Side-chain swaps in a minibinder against restriction endonuclease subunit R

The target is restriction endonuclease subunit R from a Bacteroidales bacterium, or possibly one domain of it: MNKANGYPLNFPTYQFRLRQEDGNRYIFDIIRKKFITLTPEEWVRQHLVNYLVNNLQVPVALIGIEVSFSFNNVNQRADVVVYNRKGIPLMVAECKAPTVEITDVAIDQVCAYNYVLNAEYLVITNGLKHYVLQFSASNEWVALNNFPELTKKI

The starting design is an 89-residue minibinder: MKAYDKYKGMSKDELREAFSQMDEEEMKELLEELYEEFSEASEEADETDDEEEIEELEQKMRDLVKMQLVLAEVIKESEMARKARKKLQ

Co-folded model of the target and the binder:
Amino acid sequence: MNKANGYPLNFPTYQFRLRQEDGNRYIFDIIRKKFITLTPEEWVRQHLVNYLVNNLQVPVALIGIEVSFSFNNVNQRADVVVYNRKGIPLMVAECKAPTVEITDVAIDQVCAYNYVLNAEYLVITNGLKHYVLQFSASNEWVALNNFPELTKKI
Amino acid sequence: MKAYDKYKGMSKDELREAFSQMDEEEMKELLEELYEEFSEASEEADETDDEEEIEELEQKMRDLVKMQLVLAEVIKESEMARKARKKLQ
Repeated sequence: MNKANGYPLNFPTYQFRLRQEDGNRYIFDIIRKKFITLTPEEWVRQHLVNYLVNNLQVPVALIGIEVSFSFNNVNQRADVVVYNRKGIPLMVAECKAPTVEITDVAIDQVCAYNYVLNAEYLVITNGLKHYVLQFSASNEWVALNNFPELTKKI
Repeated sequence: MKAYDKYKGMSKDELREAFSQMDEEEMKELLEELYEEFSEASEEADETDDEEEIEELEQKMRDLVKMQLVLAEVIKESEMARKARKKLQ
């Protein structure tokens, strides 16, 4: 499978801008508008970002990467955030390398720090398995089978 | 003067200090202003083809989100402190 393009994932195929310099590989981040070091985790993140933009029709301007916030006086960083048109977090996503198994503990940690961001959707993915959660009117997280349609919620 | 212009360029610590001087009602009103300014910037970005203007609007939107998040943190902290004081009564 495409070693030059990274590990095959459970996402559609996208055309990435790739570059190699001094033995290091780089991938163009369409949100931050620059080349960044290509790691297994970054490969997953860039697939998620392209999925949001191309398949879920999220405007690039409404996606944030490495968004800083504070929780209980500890600085935290949300991996990927989708905002609605008011700038309110709608979805928070955490990306892991494909070799990392996603545990219930990791899921609980993402749910916990979403207390400040208060996003309706949480996603935890290693690119092979996607855990998509929605915060229900009954104040419970409910697992979804698929990524939600976001265009009418933005 | 728009809220963005008043607070742009401030660090997270500077924003927290400024917001902490406000009462909860003032902070919630400011948060609504920041939401409106973000919506306006997003709409302007959709309506222009000028790449430099789009980049400026996208930066403004990122700055507004930073302000919104810090403000939301301060509001939540204020609410928690108020609830703790009620338990002592």

The site combines the target's strand residues V67 to F71 and Y83 with loops that include A61, L62, R85 to I88 and Y115 to L117. Binder helix 3 lies along the R85 loop, while helix 4 runs from target A61 past Y83 toward S70 and Y115. All structures and outcomes here are computed rather than measured, and real binding may differ. Each design is made from the best one so far, called the reference, and compared with it.

Suppose the binder takes the swap K76F. Would that be an upgrade for binding? No, the prediction is more of a wash. This helix 4 lysine rests against target Y115 and hydrogen-bonds to its backbone. Phenylalanine gives up both contacts and meets target F71 instead, so the new aromatic contact may simply offset the loss.

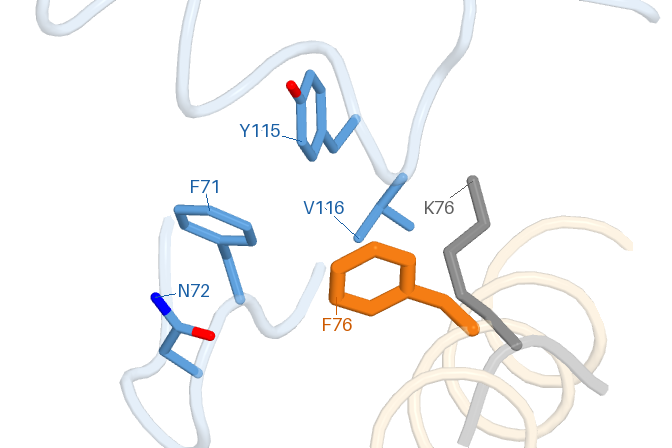
K76F near target F71, N72, Y115 and V116, with the old side chain gray, the new one orange and target residues blue. Here and below, any dashes link polar atoms that lie close in one sampled model; some don't hold up in repeat predictions, and the text doesn't count them.

Would replacing the reference with the Q68R variant improve our hit? No, it is a predicted setback. Q68, on helix 4, hydrogen-bonds to the backbone of target K86 and lies against G87. Arginine bonds to the G87 backbone instead, while binder Y35 loses target K86 and binder K76 no longer rests on target Y115. The longer side chain may nudge the binder out of position.

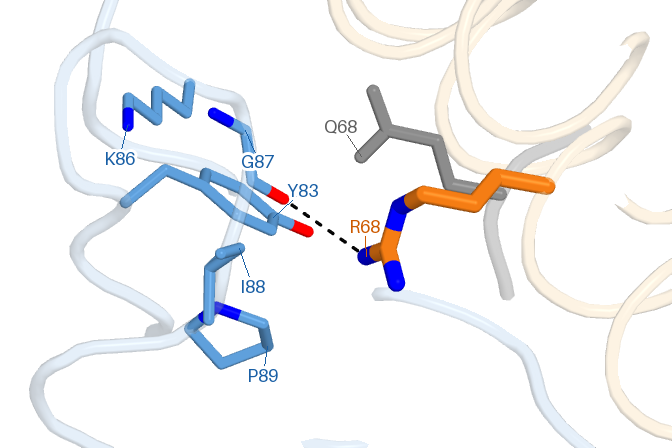
Q68R with target Y83, K86, G87, I88 and P89.

Is E77N deleterious to binding? Yes, it is predicted to be. Neither residue holds a steady target contact from this helix 4 position, so direct contacts do not explain the result. Elsewhere, binder E73 loses its hydrogen bond to the target S70 backbone, and binder K12 gains one to the target S68 backbone.

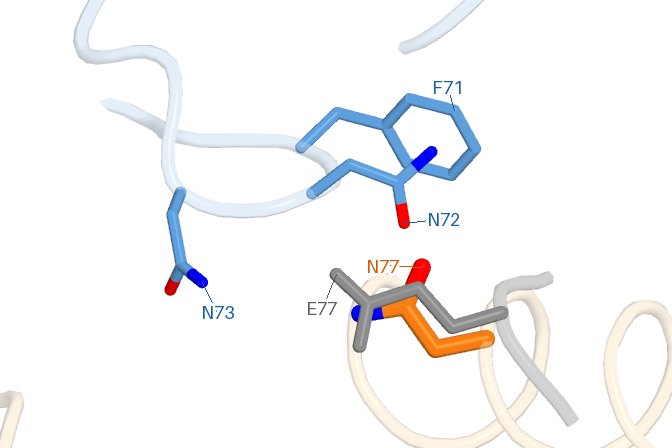
E77N with target F71, N72 and N73.

Is the Y35D variant worth pursuing? No, it is expected to bind far worse. Y35, on helix 3, lies against target K86 and I88, and with aspartate there the binder cannot be placed reliably on the target. Aspartate may be too short to cover those side chains, and it is also a poor helix former.

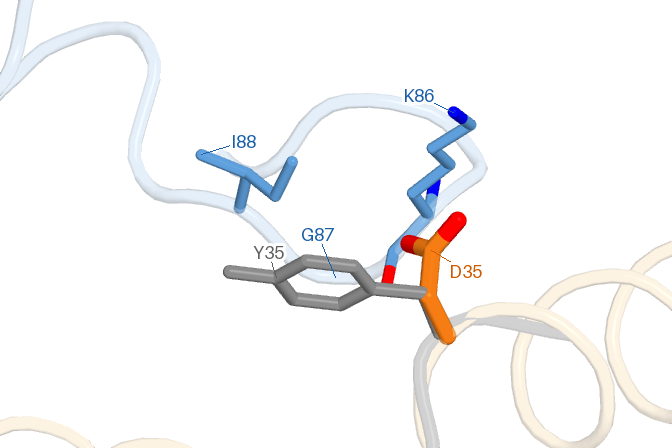
Y35D laid onto the reference pose, with target K86, G87 and I88.

Suppose M61W goes in. Would that be an upgrade? No, it is a computed downgrade. Methionine and tryptophan both touch target A61 from helix 4. The contacts show no clear cause, though a large, rigid ring may fit less easily than a flexible chain.

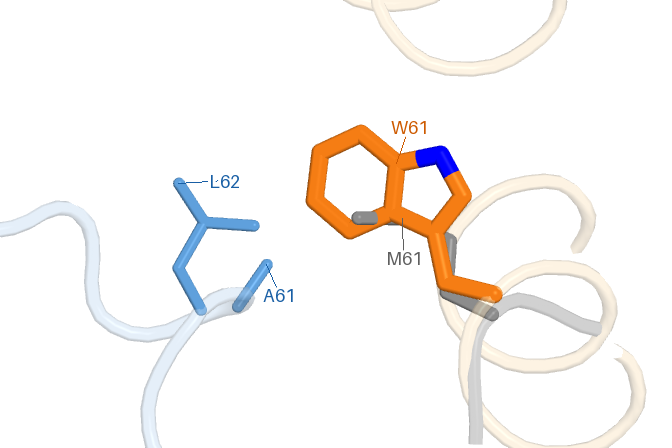
M61W beside target A61 and L62.

Would trading the reference for the E73L variant improve binding? Yes, a large improvement is predicted. E73, on helix 4, touches target S70 and hydrogen-bonds to its backbone. Leucine instead settles among target F69, F71 and V116, and burying this hydrophobic patch plausibly drives the gain. Binder R16 now bonds to the S70 backbone, and binder K76 and E77 both reach target F71. This design becomes the reference.

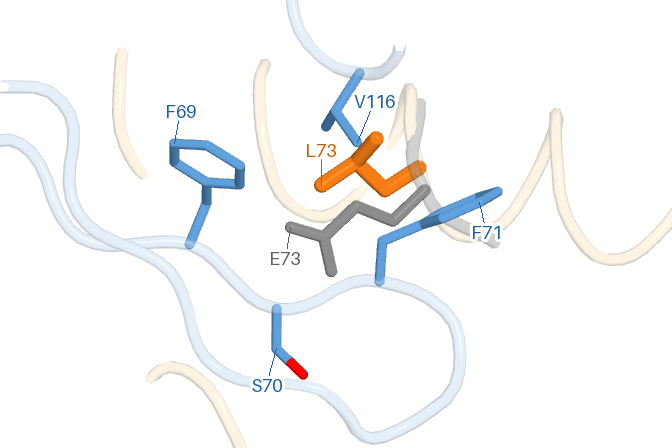
E73L with target F69, S70, F71 and V116.

Is E77M deleterious? Yes, strongly so in the prediction. E77 now lies against target F71 and N72 and hydrogen-bonds to the N72 backbone, whereas methionine finds no lasting contact. Binder R16 also loses its bond to target S70, binder L73 leaves target F69, and binder K76 leaves target F71. The glutamate seems to anchor this end of helix 4.

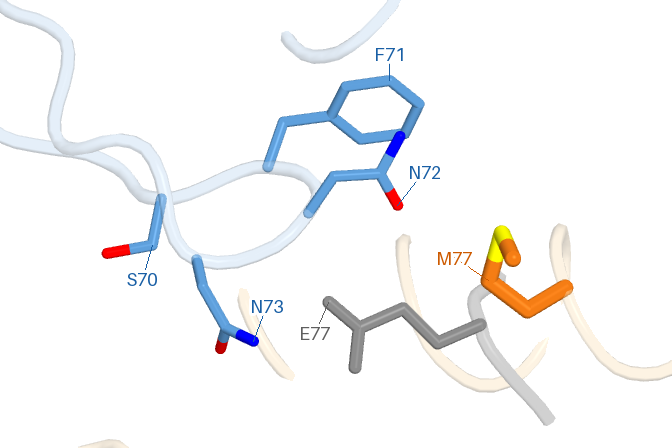
E77M with target S70, F71, N72 and N73.

Is the A72M variant worth pursuing? Yes, it is modelled to bind better. The helix 4 alanine has no steady partner, while methionine just grazes target V116 and L117, and binder K76 slips off target Y115. Extra reach toward hydrophobic side chains may help, although so light a touch is a thin explanation. A72M joins E73L in the reference.

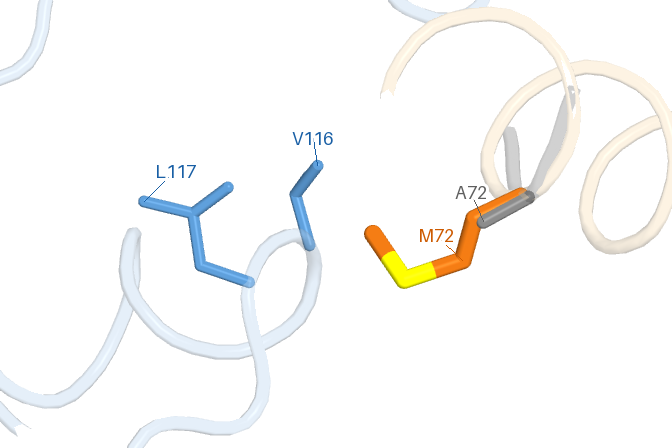
A72M beside target V116 and L117.

Suppose the next swap is Y35E. Would that be an upgrade? No, predicted binding is about the same. Glutamate lies against target K86 and I88 as tyrosine does, and binder M72 settles onto target L117. Since Y35D carries the same charge, glutamate's extra length or better fit in a helix may be what separates them, though the reference has also changed.

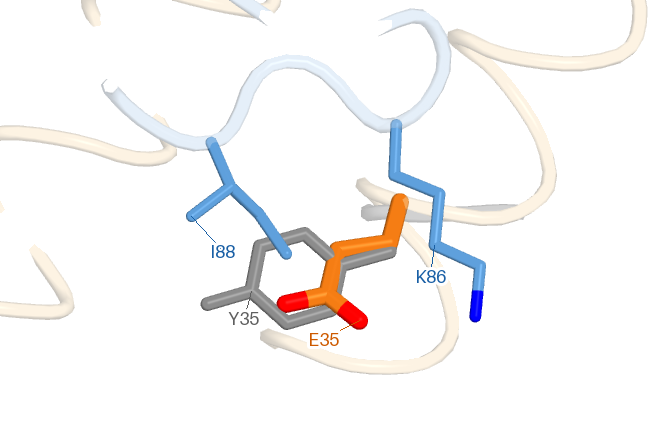
Y35E beside target K86 and I88.

Would E77M improve our hit now that M72 is present? No, it is again a large predicted setback. Methionine forfeits the glutamate's contacts with target F71 and N72, including the backbone hydrogen bond. Binder L69 and L73 both lose target F69, and binder R16 loses its bond to target S70. New contacts from binder K12 to target S68 and binder L69 to target L117 apparently cannot compensate.

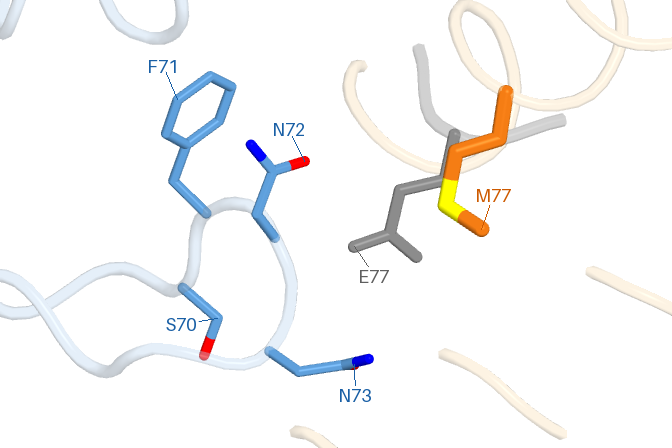
E77M near target S70, F71, N72 and N73.

Is the combination of S39A, S42F and L73E deleterious? No, it is predicted to be advantageous. On helix 3, S39 hydrogen-bonds to the backbone of target R85, and S42 also bonds to that arginine. In their place, A39 touches target K86, and F42 spreads over target P59, L62 and R85, whose nonpolar parts should suit a ring. On helix 4, the restored E73 keeps target F69 but trades F71 and V116 for contact with S70, including hydrogen bonds to its backbone and side chain.

Elsewhere, binder K76 regains target Y115, binder K12 and R16 lose their bonds to the target strand, and binder D46 loses its salt bridge to target R85. The broader packing on helix 3 may outweigh these losses, but no single swap can take the credit. All three carry forward.

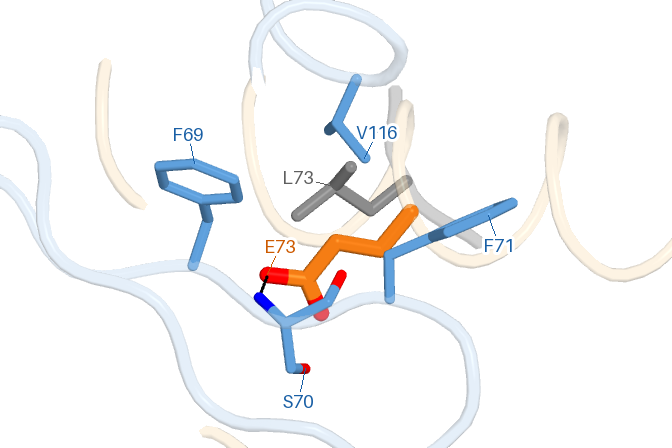
L73E with target F69, S70, F71 and V116.

Is the M80L variant worth pursuing? Not for binding, which is predicted to be about unchanged. Both side chains rest on target F71 from helix 4, suggesting that either hydrophobic residue can cover the ring. The reference keeps M80.

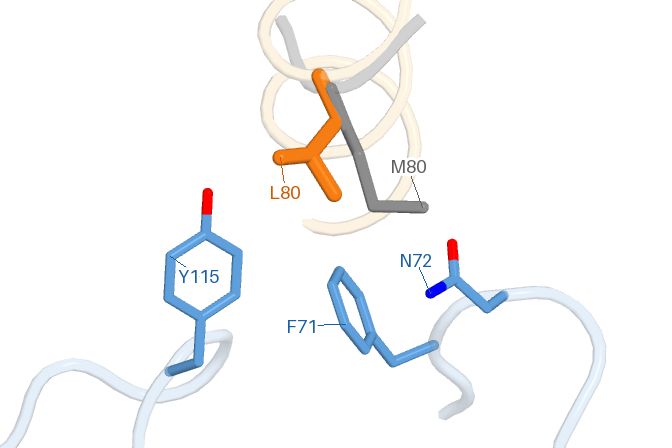
M80L with target F71, N72 and Y115.

Suppose V65L is introduced. Would that be an upgrade? Yes, a predicted upgrade. Valine, on helix 4, touches target Y83. Leucine keeps that contact and extends to target G87, probably filling space beside a residue that has no side chain. Binder L69 gains target F69, while binder M61 lets go of target A61. V65L enters the reference.

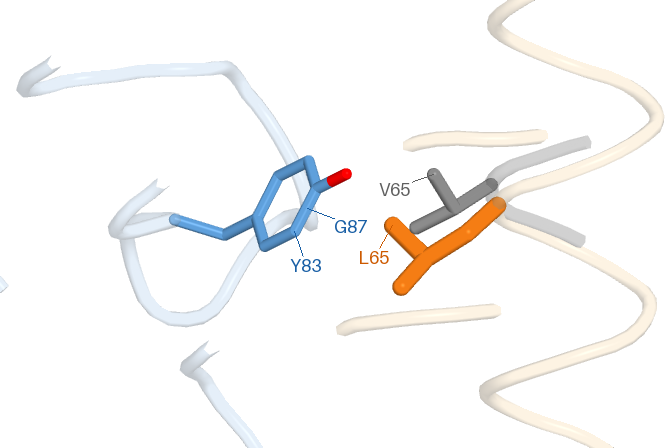
V65L beside target Y83 and G87.

Would a design with L69F, K76L and E77Q improve on the reference? No, it is a computed setback. At binder position 69, phenylalanine leaves target F69 for target V67, Y83, P89 and L117. L76 keeps target F71 but lacks the lysine's contacts with Y115 and V116. Q77 only brushes target N72, without the glutamate's backbone bond or F71 contact.

Binder E73 also loses target F69 and its bond to the S70 backbone, and binder M80 loses target Y115, although binder R16 gains a bond to target S70. This end of helix 4 appears to loosen, but the blame cannot be assigned to one swap.

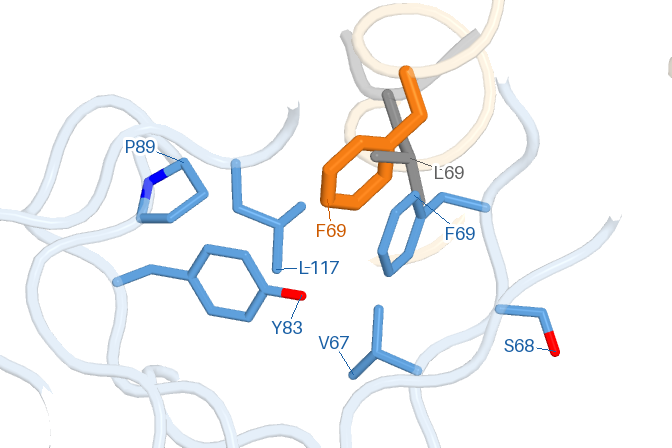
Binder swap L69F with target V67, S68, F69, Y83, P89 and L117.

Are Y35L, F38A and K76I together deleterious? Yes, severely, by prediction. In the reference, Y35 covers target K86 and I88, F38 sits against target L62 and R85 to G87, and K76 touches target F71, Y115 and V116. The variant has no dependable bound arrangement from which to read new contacts. Removing the F38 ring could leave a hollow at the interface, but that swap is not tested alone.

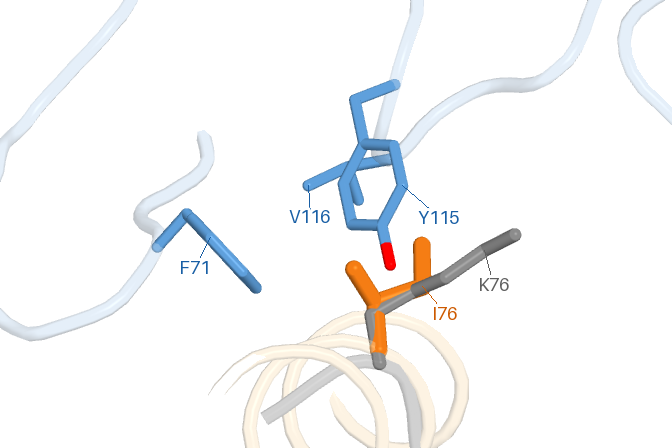
K76I laid onto the reference pose, with target F71, Y115 and V116.

Is Q68R worth pursuing in the present reference? No, it is again expected to bind worse. The hydrogen bond moves from the backbone of target K86 to that of G87. Arginine also touches target P89, and binder K12 gains a bond to target S70. Two similar results suggest that glutamine's length and bonding geometry suit this loop better.

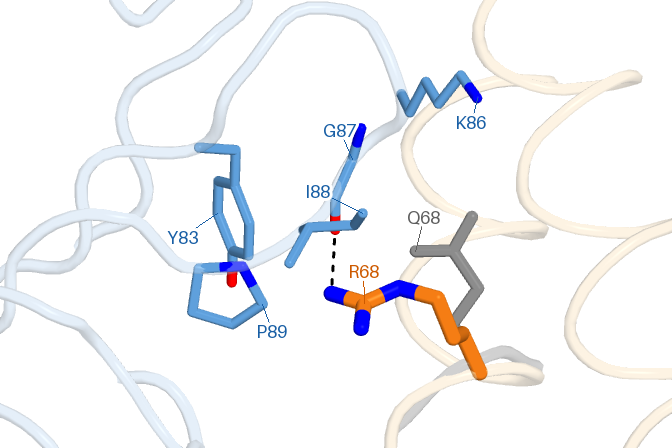
Q68R near target Y83, K86, G87, I88 and P89.

Suppose Y35E is made in this reference. Would that be an upgrade? No, the prediction is another wash. Tyrosine touches target K86 and I88, while glutamate keeps only I88. The aromatic ring appears dispensable, perhaps as long as the side chain still reaches the loop. Y35 stays.

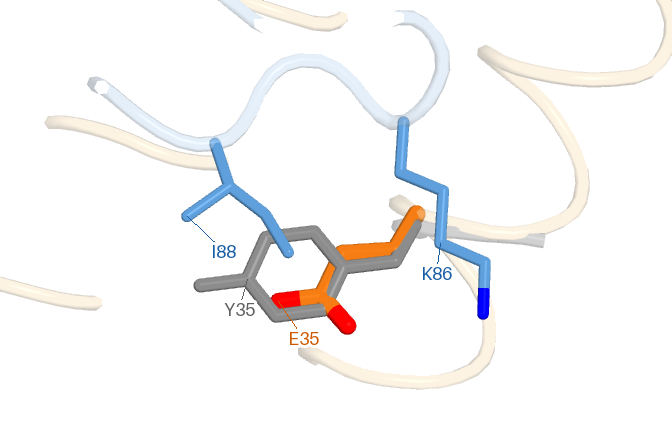
Y35E with target K86 and I88.

The best design overall carries S39A, S42F, V65L and A72M, with position 73 back at its original glutamate. It is predicted to bind far better than the start, through a confidently modelled interface: MKAYDKYKGMSKDELREAFSQMDEEEMKELLEELYEEFAEAFEEADETDDEEEIEELEQKMRDLLKMQLVLMEVIKESEMARKARKKLQ

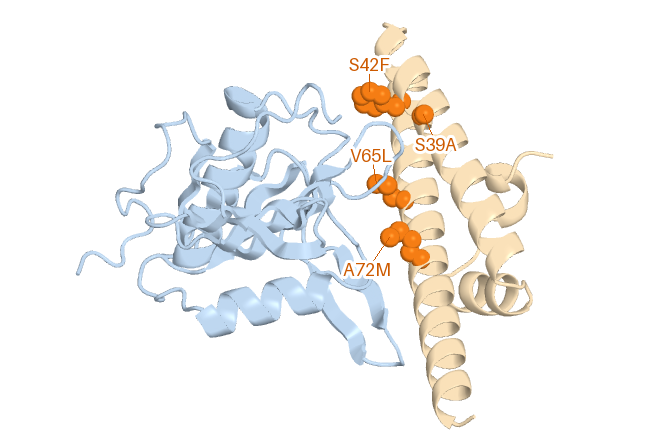
The final complex, with the target pale blue, the binder pale orange and side chains that differ from the start as orange spheres.

What does this target want from a binder? On helix 3, the predictions favor broad packing against target L62 and the R85 to I88 loop. The best design supplies it with aromatic F38 and F42 and a small A39, though these positions are varied only in combinations. Binder position 35 accepts tyrosine or glutamate. Along helix 4, the predictions favor leucine at 65 against target Y83 and G87, glutamine at 68 for the target K86 backbone, and methionine at 72 near target V116 and L117.

Farther along, they favor glutamate at binder position 77, lying on target F71 and bonded to the N72 backbone. Target F71 is also covered by binder position 76, where lysine and phenylalanine fare alike in the starting design, and position 80, where methionine or leucine serves. At binder position 73, leucine is much preferred as a single swap, yet glutamate bonded to target S70 works alongside A39 and F42. The predictions argue against aspartate at binder position 35, tryptophan at 61, arginine at 68 and methionine or asparagine at 77, and against combining L69F, K76L and E77Q or Y35L, F38A and K76I.